Engineer: The target is a universal stress protein from Intrasporangiaceae: MIITSPSPPQTPSVRPVAPPEVVAGIVNDGSAAVVAQAAVRLARELGGRVRFVQVLPDGLDDHERADAEAATFGAALRALHGRPRVQATFEAPPGDARELLVRRSRLAMALVVGQDKPGEGAQHGVAAYCQANSGCRVLVVPAPDGR

The starting binder is an antibody Fv: VH: DVQLQESGPSLVKPSQTLSLTCSVTGDSITNDDWSWIRKFPGNRLEYMGYVNAVGGTVYNPSLKSRISITRDTSKNQYYLDLNSVTTEDTATYYCANWFGFYWGQGTLVTVSA VL: DIVLTQSPATLSVTPGNSVSLSCRASQSVNINLHWYQQKSHESPRLLIKAASRLNSGIPSRFSGSGSGTDFTLSINSVETEDFGMYFCQQDKGQIFTFGGGTKLEIK

In silico complex, binder last:
């Protein structure tokens, strides 16, 4: 007679799972606050984090670039203030930030961007570019005050 | 908390248009993407499409030109129109948002002569 | 379309036992996979979001794991209120898709 002891349950191997990431494209054009707020809200609902990517127009001088970076970083900080602690990173890349947004979207739960301004074509609008190229679903945030 | 409620007819005749309303409270429909989903007899779920926060739409290709999703931001409602229905469109229809994961209670629509 | 294949189609279990439900995606959805419970005459109830994150108010006996194409929902010590349908759902693509469901029933 073969008597076998019951084996204890094996604890499965658990690798840490990276939190869900929401990528937000923020522009210093009056929309940065509402976009940042939407991204933080979504990350909170997902239990995730936010990656803010600054989008700058071409041709800014060093002063204009510094002003835009300060404004978008400030909008991101305000969106995080007083909320359950949502972790965030901020990127201000050189070159075409829209290509970075699309690259980040491949592993993101969602990509959050502001509504394009009237008259922006697919070549220049962030929302249109992301909707055409994103690796995840895109939330387009309406402009404040009906711009 | 967000609440969604479907309303509309429970019986539609073949070849007619199925029209449903989703009423949303607790959030503005400009803050999310708003979807229609249906559950067929036999428990198969089908995602029908959505209207986004700025009024753009994306539809399931299987529904092509039969589907229209619209909204009225002043009423905080969005709508489903499904044209040229057949008995195969008999299902329970749900409205849902994307990021809050909220669903309505569902409404059964029977397509029958 | 991203096809989600759930197995088994039906799972009979005695309350108190533990179970695992499988969902396999036809292409990678990363962690854009969610689990719902649906009992008779109710709307779907979100259990697990983003593959492994327990939704607020859901008992800790529920857990999710996986990424990419293979996902598992686990229920430790099944209770009588757990019987019903379970669906996985992906939102990686613009058009969401659902698995065919697993019916969890009393043995």
């Amino acid at each position: 007679m073969i008597i076998t002891s019951p084996s204890p349950p094996q604890t499965p191997s658990v690798r840490p799972v990276a939190p869900p990431e929401v990528v937000a494209g923020i522009v210093n054009d009056g929309s940065a606050a509402v976009v940042a707020q939407a991204a933080v809200r979504l990350a909170r609902e997902l239990g995730g984090r936010v990656r803010f990517v600054q989008v700058l127009p071409d041709g800014l001088d060093d002063h204009e670039r510094a002003d835009a970076e300060a404004a978008t970083f400030g909008a991101a900080l305000r969106a995080l203030h007083g909320r359950p602690r949502v972790q965030a990173t901020f990127e201000a890349p050189p070159g075409d930030a829209r290509e970075l947004l699309v690259r980040r979207s491949r592993l993101a739960m969602a990509l959050v961007v502001g509504q394009d301004k009237p008259g922006e074509g697919a070549q220049h609008g962030v929302a249109a570019y992301c909707q055409a190229n994103s690796g995840c679903r895109v939330l387009v945030v309406p402009a404040p005050d009906g711009r | 908390d967000v609440q969604l409620q479907e309303s509309g007819p429970s019986l539609v005749k073949p070849s007619q248009t199925l029209s449903l309303t989703c009423s949303v409270t607790g959030d503005s429909i400009t803050n999310d993407d708003w979807s229609w989903i249906r559950k067929f007899p036999g428990n198969r779920l089908e995602y029908m499409g959505y209207v986004n926060a700025v009024g753009g739409t994306v539809y399931n290709p299987s529904l092509k030109s039969r589907i229209s999703i619209t909204r009225d931001t002043s009423k905080n409602q969005y709508y489903l129109d499904l044209n040229s229905v057949t008995t195969e469109d008999t299902a329970t229809y749900y409205c849902a948002n994307w990021f809050g994961f909220y669903w309505g209670q569902g409404t059964l629509v029977t397509v029958s002569a | 379309d991203i096809v989600l294949t759930q197995s088994p189609a039906t799972l009979s279990v005695t309350p108190g036992n533990s179970v695992s439900l499988s969902c396999r995606a036809s292409q990678s959805v990363n962690i854009n996979l969610h689990w719902y419970q649906q009992k008779s005459h109710e709307s779907p109830r979100l259990l697990i979001k983003a593959a492994s994150r327990l939704n607020s108010g859901i008992p800790s006996r529920f857990s999710g794991s996986g990424s990419g194409t293979d996902f598992t929902l686990s229920i430790n010590s099944v209770e009588t209120e757990d019987f019903g349908m379970y669906f996985c759902q992906q939102d990686k693509g613009q058009i969401f898709t659902f698995g065919g469901g697993t019916k969890l029933e009393i043995k």

How does it sit?

Analyst: The heavy loops surround target Arg137 and reach Leu42, Leu46 and Pro142, while the light loops cover Pro20 and Met109. H: and L: mark the antibody's heavy and light chains, each numbered sequentially; unprefixed residues are the target's. All structures and binding effects here are computed, with none tested experimentally.

Engineer: Are L:arginine 53 to valine and L:aspartate 91 to leucine worth it? The arginine, in CDR-L2, touches Pro19 and Pro20 and hydrogen-bonds to Gly47's backbone; the aspartate grazes Met109 and Arg137.

Analyst: Probably, yes. A gain is predicted, and both carry forward. L:Val53 keeps Pro20, and L:Leu91 has no steady contact. Shedding charge near nonpolar surface may help, but neither mutation is isolated.

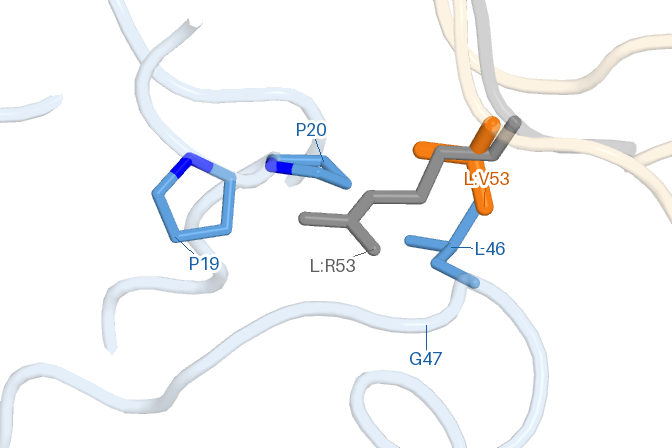
L:arginine 53 to valine near Pro19, Pro20 and Gly47, with the old side chain gray, the new orange and the target blue. In every panel, a dashed line is a polar contact in that particular model; only those that persist from model to model count as bonds in the text.

Engineer: Does L:lysine 49 to tyrosine bind more tightly or loosely? This framework lysine touches Leu46 and hydrogen-bonds to Glu45's backbone.

Analyst: More tightly, by prediction, making it the current lead. The tyrosine rests on Leu46 and bonds to its backbone instead. A ring plausibly suits that leucine in this setting.

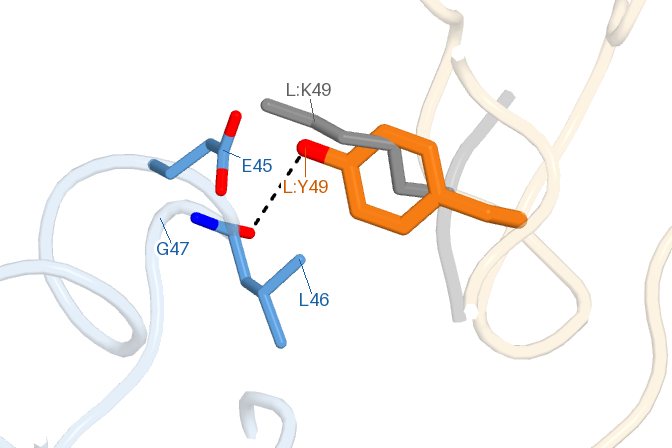
L:lysine 49 to tyrosine beside Glu45 and Leu46.

Engineer: Weaker or stronger: H:valine 54 to isoleucine, H:phenylalanine 99 to tryptophan and L:lysine 92 to leucine? The valine touches Gln115, Val140 and Pro142, the phenylalanine Leu46 and Met109, and the lysine bonds to the Arg106 and Gly135 backbones.

Analyst: Much weaker, as predicted, with no reliable placement. Leucine cannot make the lysine's bonds, and tryptophan may crowd, but the blame cannot be divided.

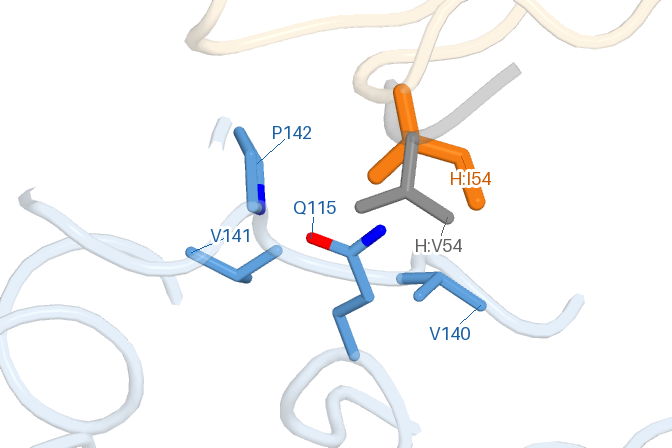
H:valine 54 to isoleucine near Gln115, Val140 and Pro142.

Engineer: Do H:tryptophan 98 to aspartate and L:phenylalanine 96 to leucine weaken or strengthen the grip? Both CDR3 rings contact Arg137, the tryptophan also Leu42, Ala110 and Leu139.

Analyst: They weaken the predicted grip sharply, leaving the pose uncertain. Removing both rings may leave Arg137 poorly supported.

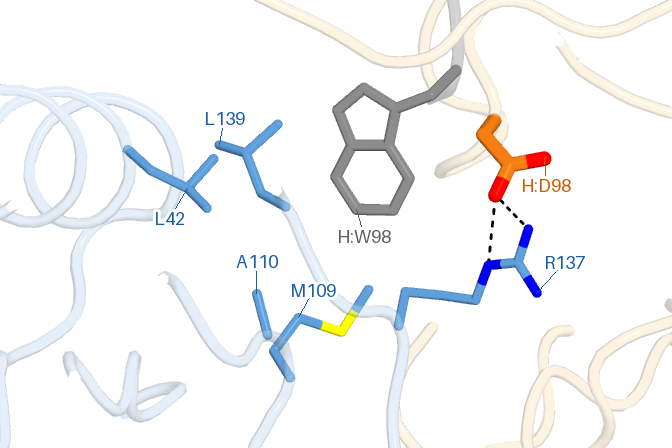
H:tryptophan 98 to aspartate near Leu42, Ala110, Arg137 and Leu139.

Engineer: Would H:tryptophan 98 to aspartate alone, from those same contacts, bind weaker or stronger?

Analyst: Far weaker, the prediction says. The aspartate forms a salt bridge with Arg137, but in this background that apparently cannot repay the lost nonpolar packing.

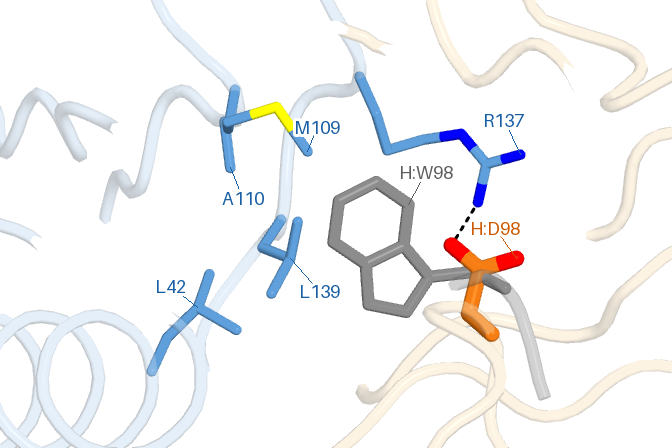
H:tryptophan 98 to aspartate beside Arg137 and Leu139.

Engineer: Are H:aspartate 33 to leucine and H:valine 58 to glutamate worth trying? The CDR-H1 aspartate pairs with Arg137 and touches Leu139; the valine has no regular partner.

Analyst: Probably not; binding is predicted to fall steeply, and no dependable pose emerges. Losing the acid beside Arg137 is a plausible, unisolated cause.

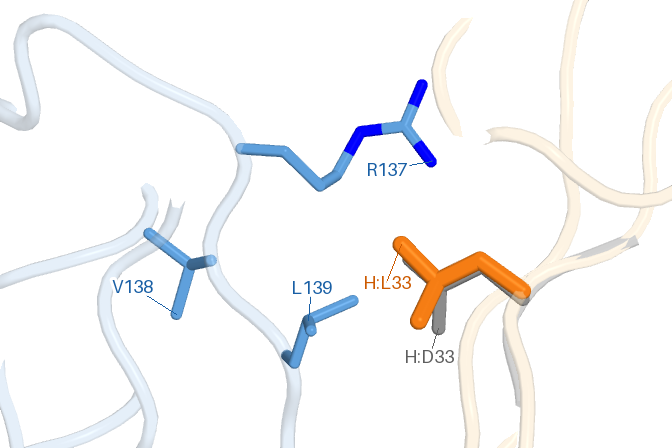
H:aspartate 33 to leucine, overlaid on the earlier pose near Arg137 and Leu139.

Engineer: Tighter or looser with L:tyrosine 49 to lysine, L:lysine 92 to arginine and L:phenylalanine 96 to tryptophan? They currently contact Leu46, the Arg106 and Gly135 backbones, and Arg137, respectively.

Analyst: Looser than the current lead, by prediction. L:Lys49 returns to Glu45's backbone and L:Arg92 keeps the bonds, but L:Trp96 only brushes Arg137, which may contribute.

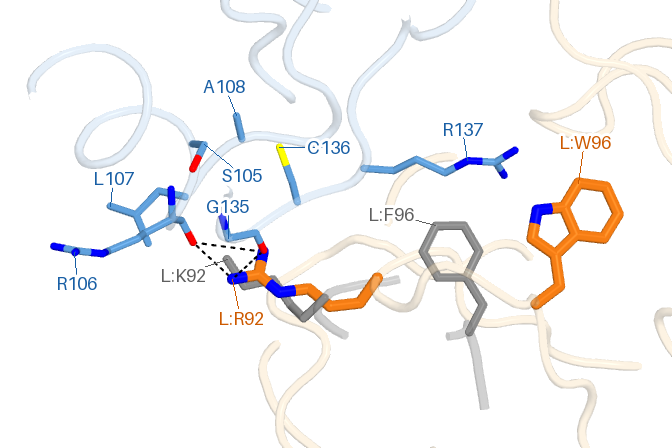
L:lysine 92 to arginine and L:phenylalanine 96 to tryptophan near Arg106, Gly135 and Arg137.

Engineer: Weaker or stronger: H:valine 54 to isoleucine, H:tryptophan 98 to aspartate and L:tyrosine 49 to lysine? The valine lies against Gln115, Val140 and Pro142, the tryptophan against Leu42, Ala110, Arg137 and Leu139, and the tyrosine against Leu46.

Analyst: Stronger, as predicted, so all three enter the current lead. H:Ile54 keeps the valine's partners, and L:Lys49 contacts Glu45 and Leu46. H:Asp98 takes over the Arg137 salt bridge from H:Asp33, while H:Phe99 gains Leu42, Ala110 and Arg137, perhaps replacing the tryptophan's packing. Earlier rounds disfavored H:Asp98 and preferred L:Tyr49, so the credit goes to the combination.

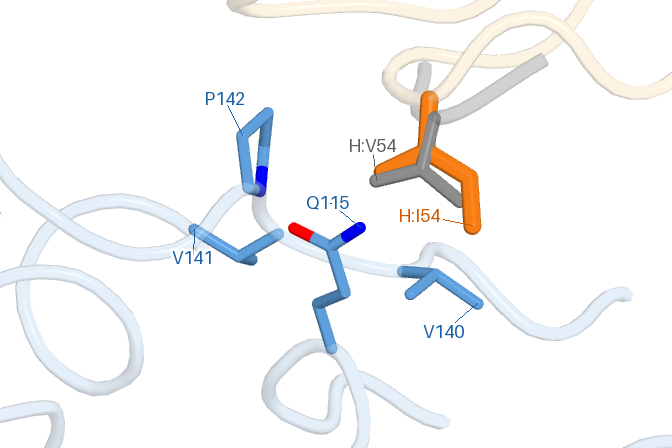
H:valine 54 to isoleucine beside Gln115, Val140 and Pro142.

Engineer: Does H:asparagine 31 to glycine weaken or strengthen the grip? This CDR-H1 residue now only skims Arg41.

Analyst: Neither; the predicted grip is essentially unchanged, and the current lead stays. Glycine makes no lasting contact, but there seems little to lose.

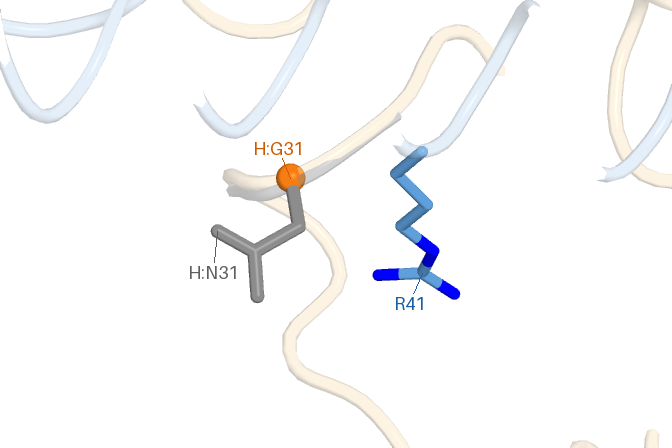
H:asparagine 31 to glycine near Arg41.

Engineer: Would H:isoleucine 54 to lysine, H:tyrosine 102 to arginine and L:isoleucine 95 to phenylalanine bind weaker or stronger? H:Ile54 covers Gln115, Val140 and Pro142, H:Tyr102 hydrogen-bonds to Glu45, and L:Ile95 grazes Arg137.

Analyst: Much weaker is the expectation, with no trustworthy placement. A charge may be unwelcome against Val140 and Pro142, though any of the three could be responsible.

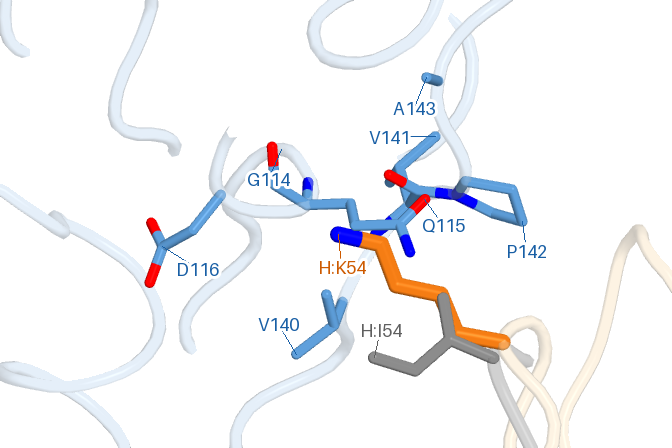
H:isoleucine 54 to lysine, overlaid on the earlier pose near Gln115, Val140 and Pro142.

Engineer: Is L:alanine 50 to asparagine worth it? The CDR-L2 alanine nestles against Pro20 and Met109.

Analyst: Probably not; a large loss is predicted. Asparagine touches the same residues, while L:Asn30 loses its packing against Leu107. A larger, polar group likely fits this nonpolar spot poorly.

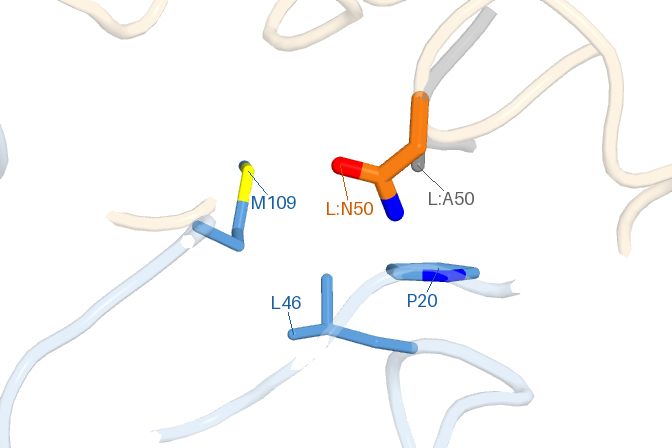
L:alanine 50 to asparagine beside Pro20 and Met109.

Engineer: Does L:lysine 49 to arginine bind more tightly or loosely? The lysine contacts Glu45 and Leu46, bonding to the former's backbone.

Analyst: More loosely, as modelled. Arginine keeps those contacts, but H:Tyr102 stops packing against Glu45. The contacts explain little beyond that.

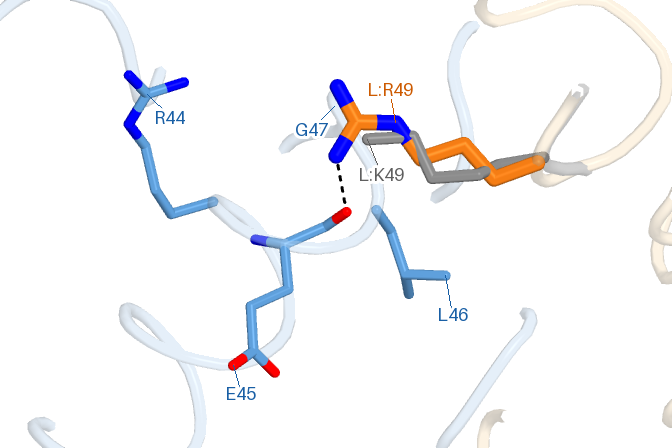
L:lysine 49 to arginine beside Glu45 and Leu46.

Engineer: Weaker or stronger: H:phenylalanine 99 to leucine, L:lysine 49 to glutamate and L:phenylalanine 96 to tyrosine? H:Phe99 touches Leu42, Met109, Ala110 and Arg137, L:Lys49 touches Glu45 and Leu46, and L:Phe96 touches Arg137.

Analyst: Far weaker, by prediction, and in a different pose. H:Leu99 meets Leu100 and Arg103, L:Tyr96 meets Arg103 and Arg106, and L:Glu49 lands by Gly95 and Asp96, near the like-charged Glu99. Repulsion from Glu45 may help dislodge the original arrangement.

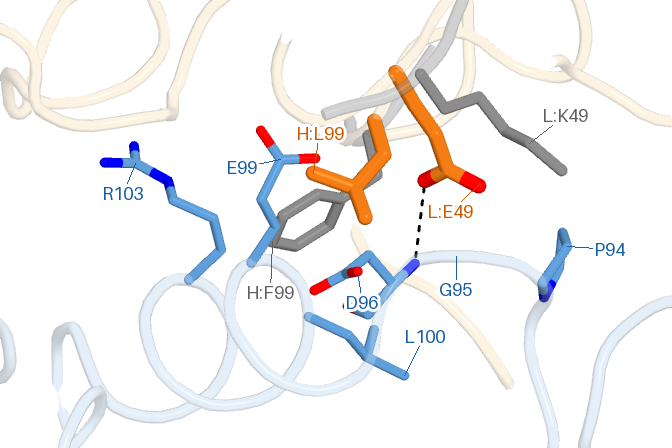
L:lysine 49 to glutamate and H:phenylalanine 99 to leucine near Asp96, Glu99, Leu100 and Arg103, with the old binder overlaid on the new pose.

Engineer: Does L:phenylalanine 96 to aspartate weaken or strengthen the grip? The ring lies against Arg137.

Analyst: It greatly weakens the predicted grip. The pose shifts, the aspartate pairs with Arg103, and contacts with Leu107 and Ala108 loosen. Phenylalanine's fit against Arg137 seems to matter more than an opposite charge.

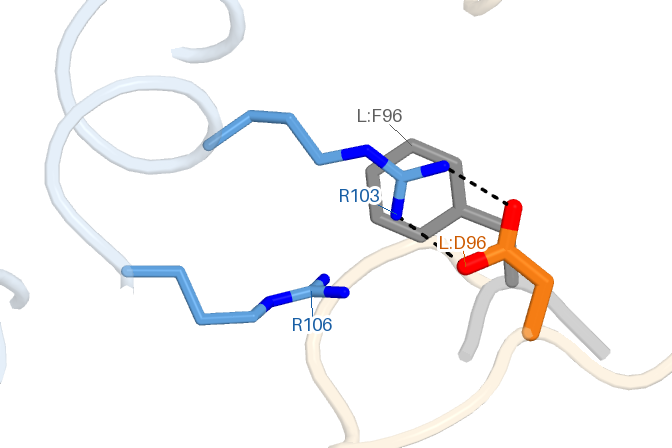
L:phenylalanine 96 to aspartate near Arg103 and Arg106, with the old binder overlaid on the new pose.

Engineer: Would H:phenylalanine 99 to tyrosine, H:tyrosine 102 to tryptophan and L:lysine 49 to arginine bind weaker or stronger? H:Phe99 sits among Leu42, Met109, Ala110 and Arg137; the others both hydrogen-bond to Glu45.

Analyst: Much weaker, the prediction suggests. H:Tyr99 bonds to Met109's backbone but loses Ala110, H:Trp102 touches Glu45 without a hydrogen bond, and L:Arg49 keeps the lysine's contacts. Light-chain bonds to Arg106 and Ala108 disappear, perhaps because the added bulk unseats those loops.

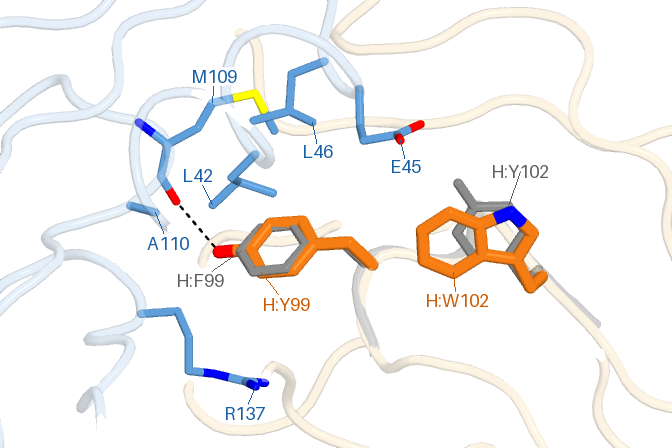
H:phenylalanine 99 to tyrosine and H:tyrosine 102 to tryptophan near Leu42, Glu45, Met109 and Arg137.

Engineer: Is H:threonine 30 to valine worth it? This CDR-H1 threonine hardly reaches Pro142.

Analyst: Not for binding; no change is expected, so it is not kept. The similarly sized valine is just as peripheral.

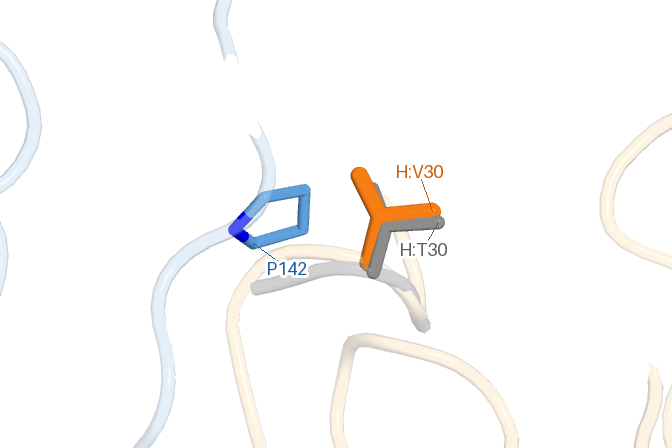
H:threonine 30 to valine near Pro142.

Engineer: Which design is best overall?

Analyst: The one from round eight, carrying H:Ile54, H:Asp98, L:Val53 and L:Leu91. It has a confident pose and is predicted to bind far better than the start: VH: DVQLQESGPSLVKPSQTLSLTCSVTGDSITNDDWSWIRKFPGNRLEYMGYVNAIGGTVYNPSLKSRISITRDTSKNQYYLDLNSVTTEDTATYYCANDFGFYWGQGTLVTVSA VL: DIVLTQSPATLSVTPGNSVSLSCRASQSVNINLHWYQQKSHESPRLLIKAASVLNSGIPSRFSGSGSGTDFTLSINSVETEDFGMYFCQQLKGQIFTFGGGTKLEIK

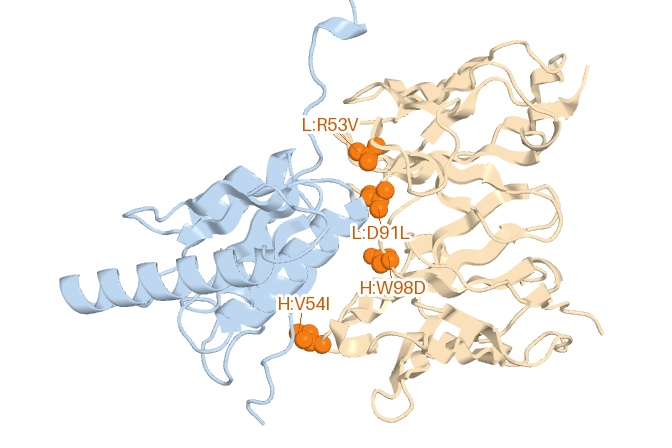
The final complex, with the target pale blue, the binder pale orange and side chains that differ from the start as orange spheres.

Engineer: What does this target want from a binder?

Analyst: The predictions favor an acid and aromatic rings around Arg137: H:Asp98 with H:Tyr50, H:Phe99 and L:Phe96. That aspartate pays off only alongside H:Ile54 and L:Lys49. The nonpolar surfaces suit H:Phe99 and H:Phe101 at Leu42, aliphatic H:Ile54 at Val140 and Pro142, and compact L:Ala50 and L:Val53 at Pro20. Hydrogen-bond donors complete the interface: L:Lys49 and H:Tyr102 at Glu45, and L:Asn30, L:Asn32 and L:Lys92 along the backbone of Arg106 to Ala108.

They disfavor asparagine at L:50, arginine at L:49 and aspartate at L:96. Every other replacement of L:Phe96 or H:Phe99 also fares worse, though always within a combination. The mutations at H:30 and H:31 make little predicted difference.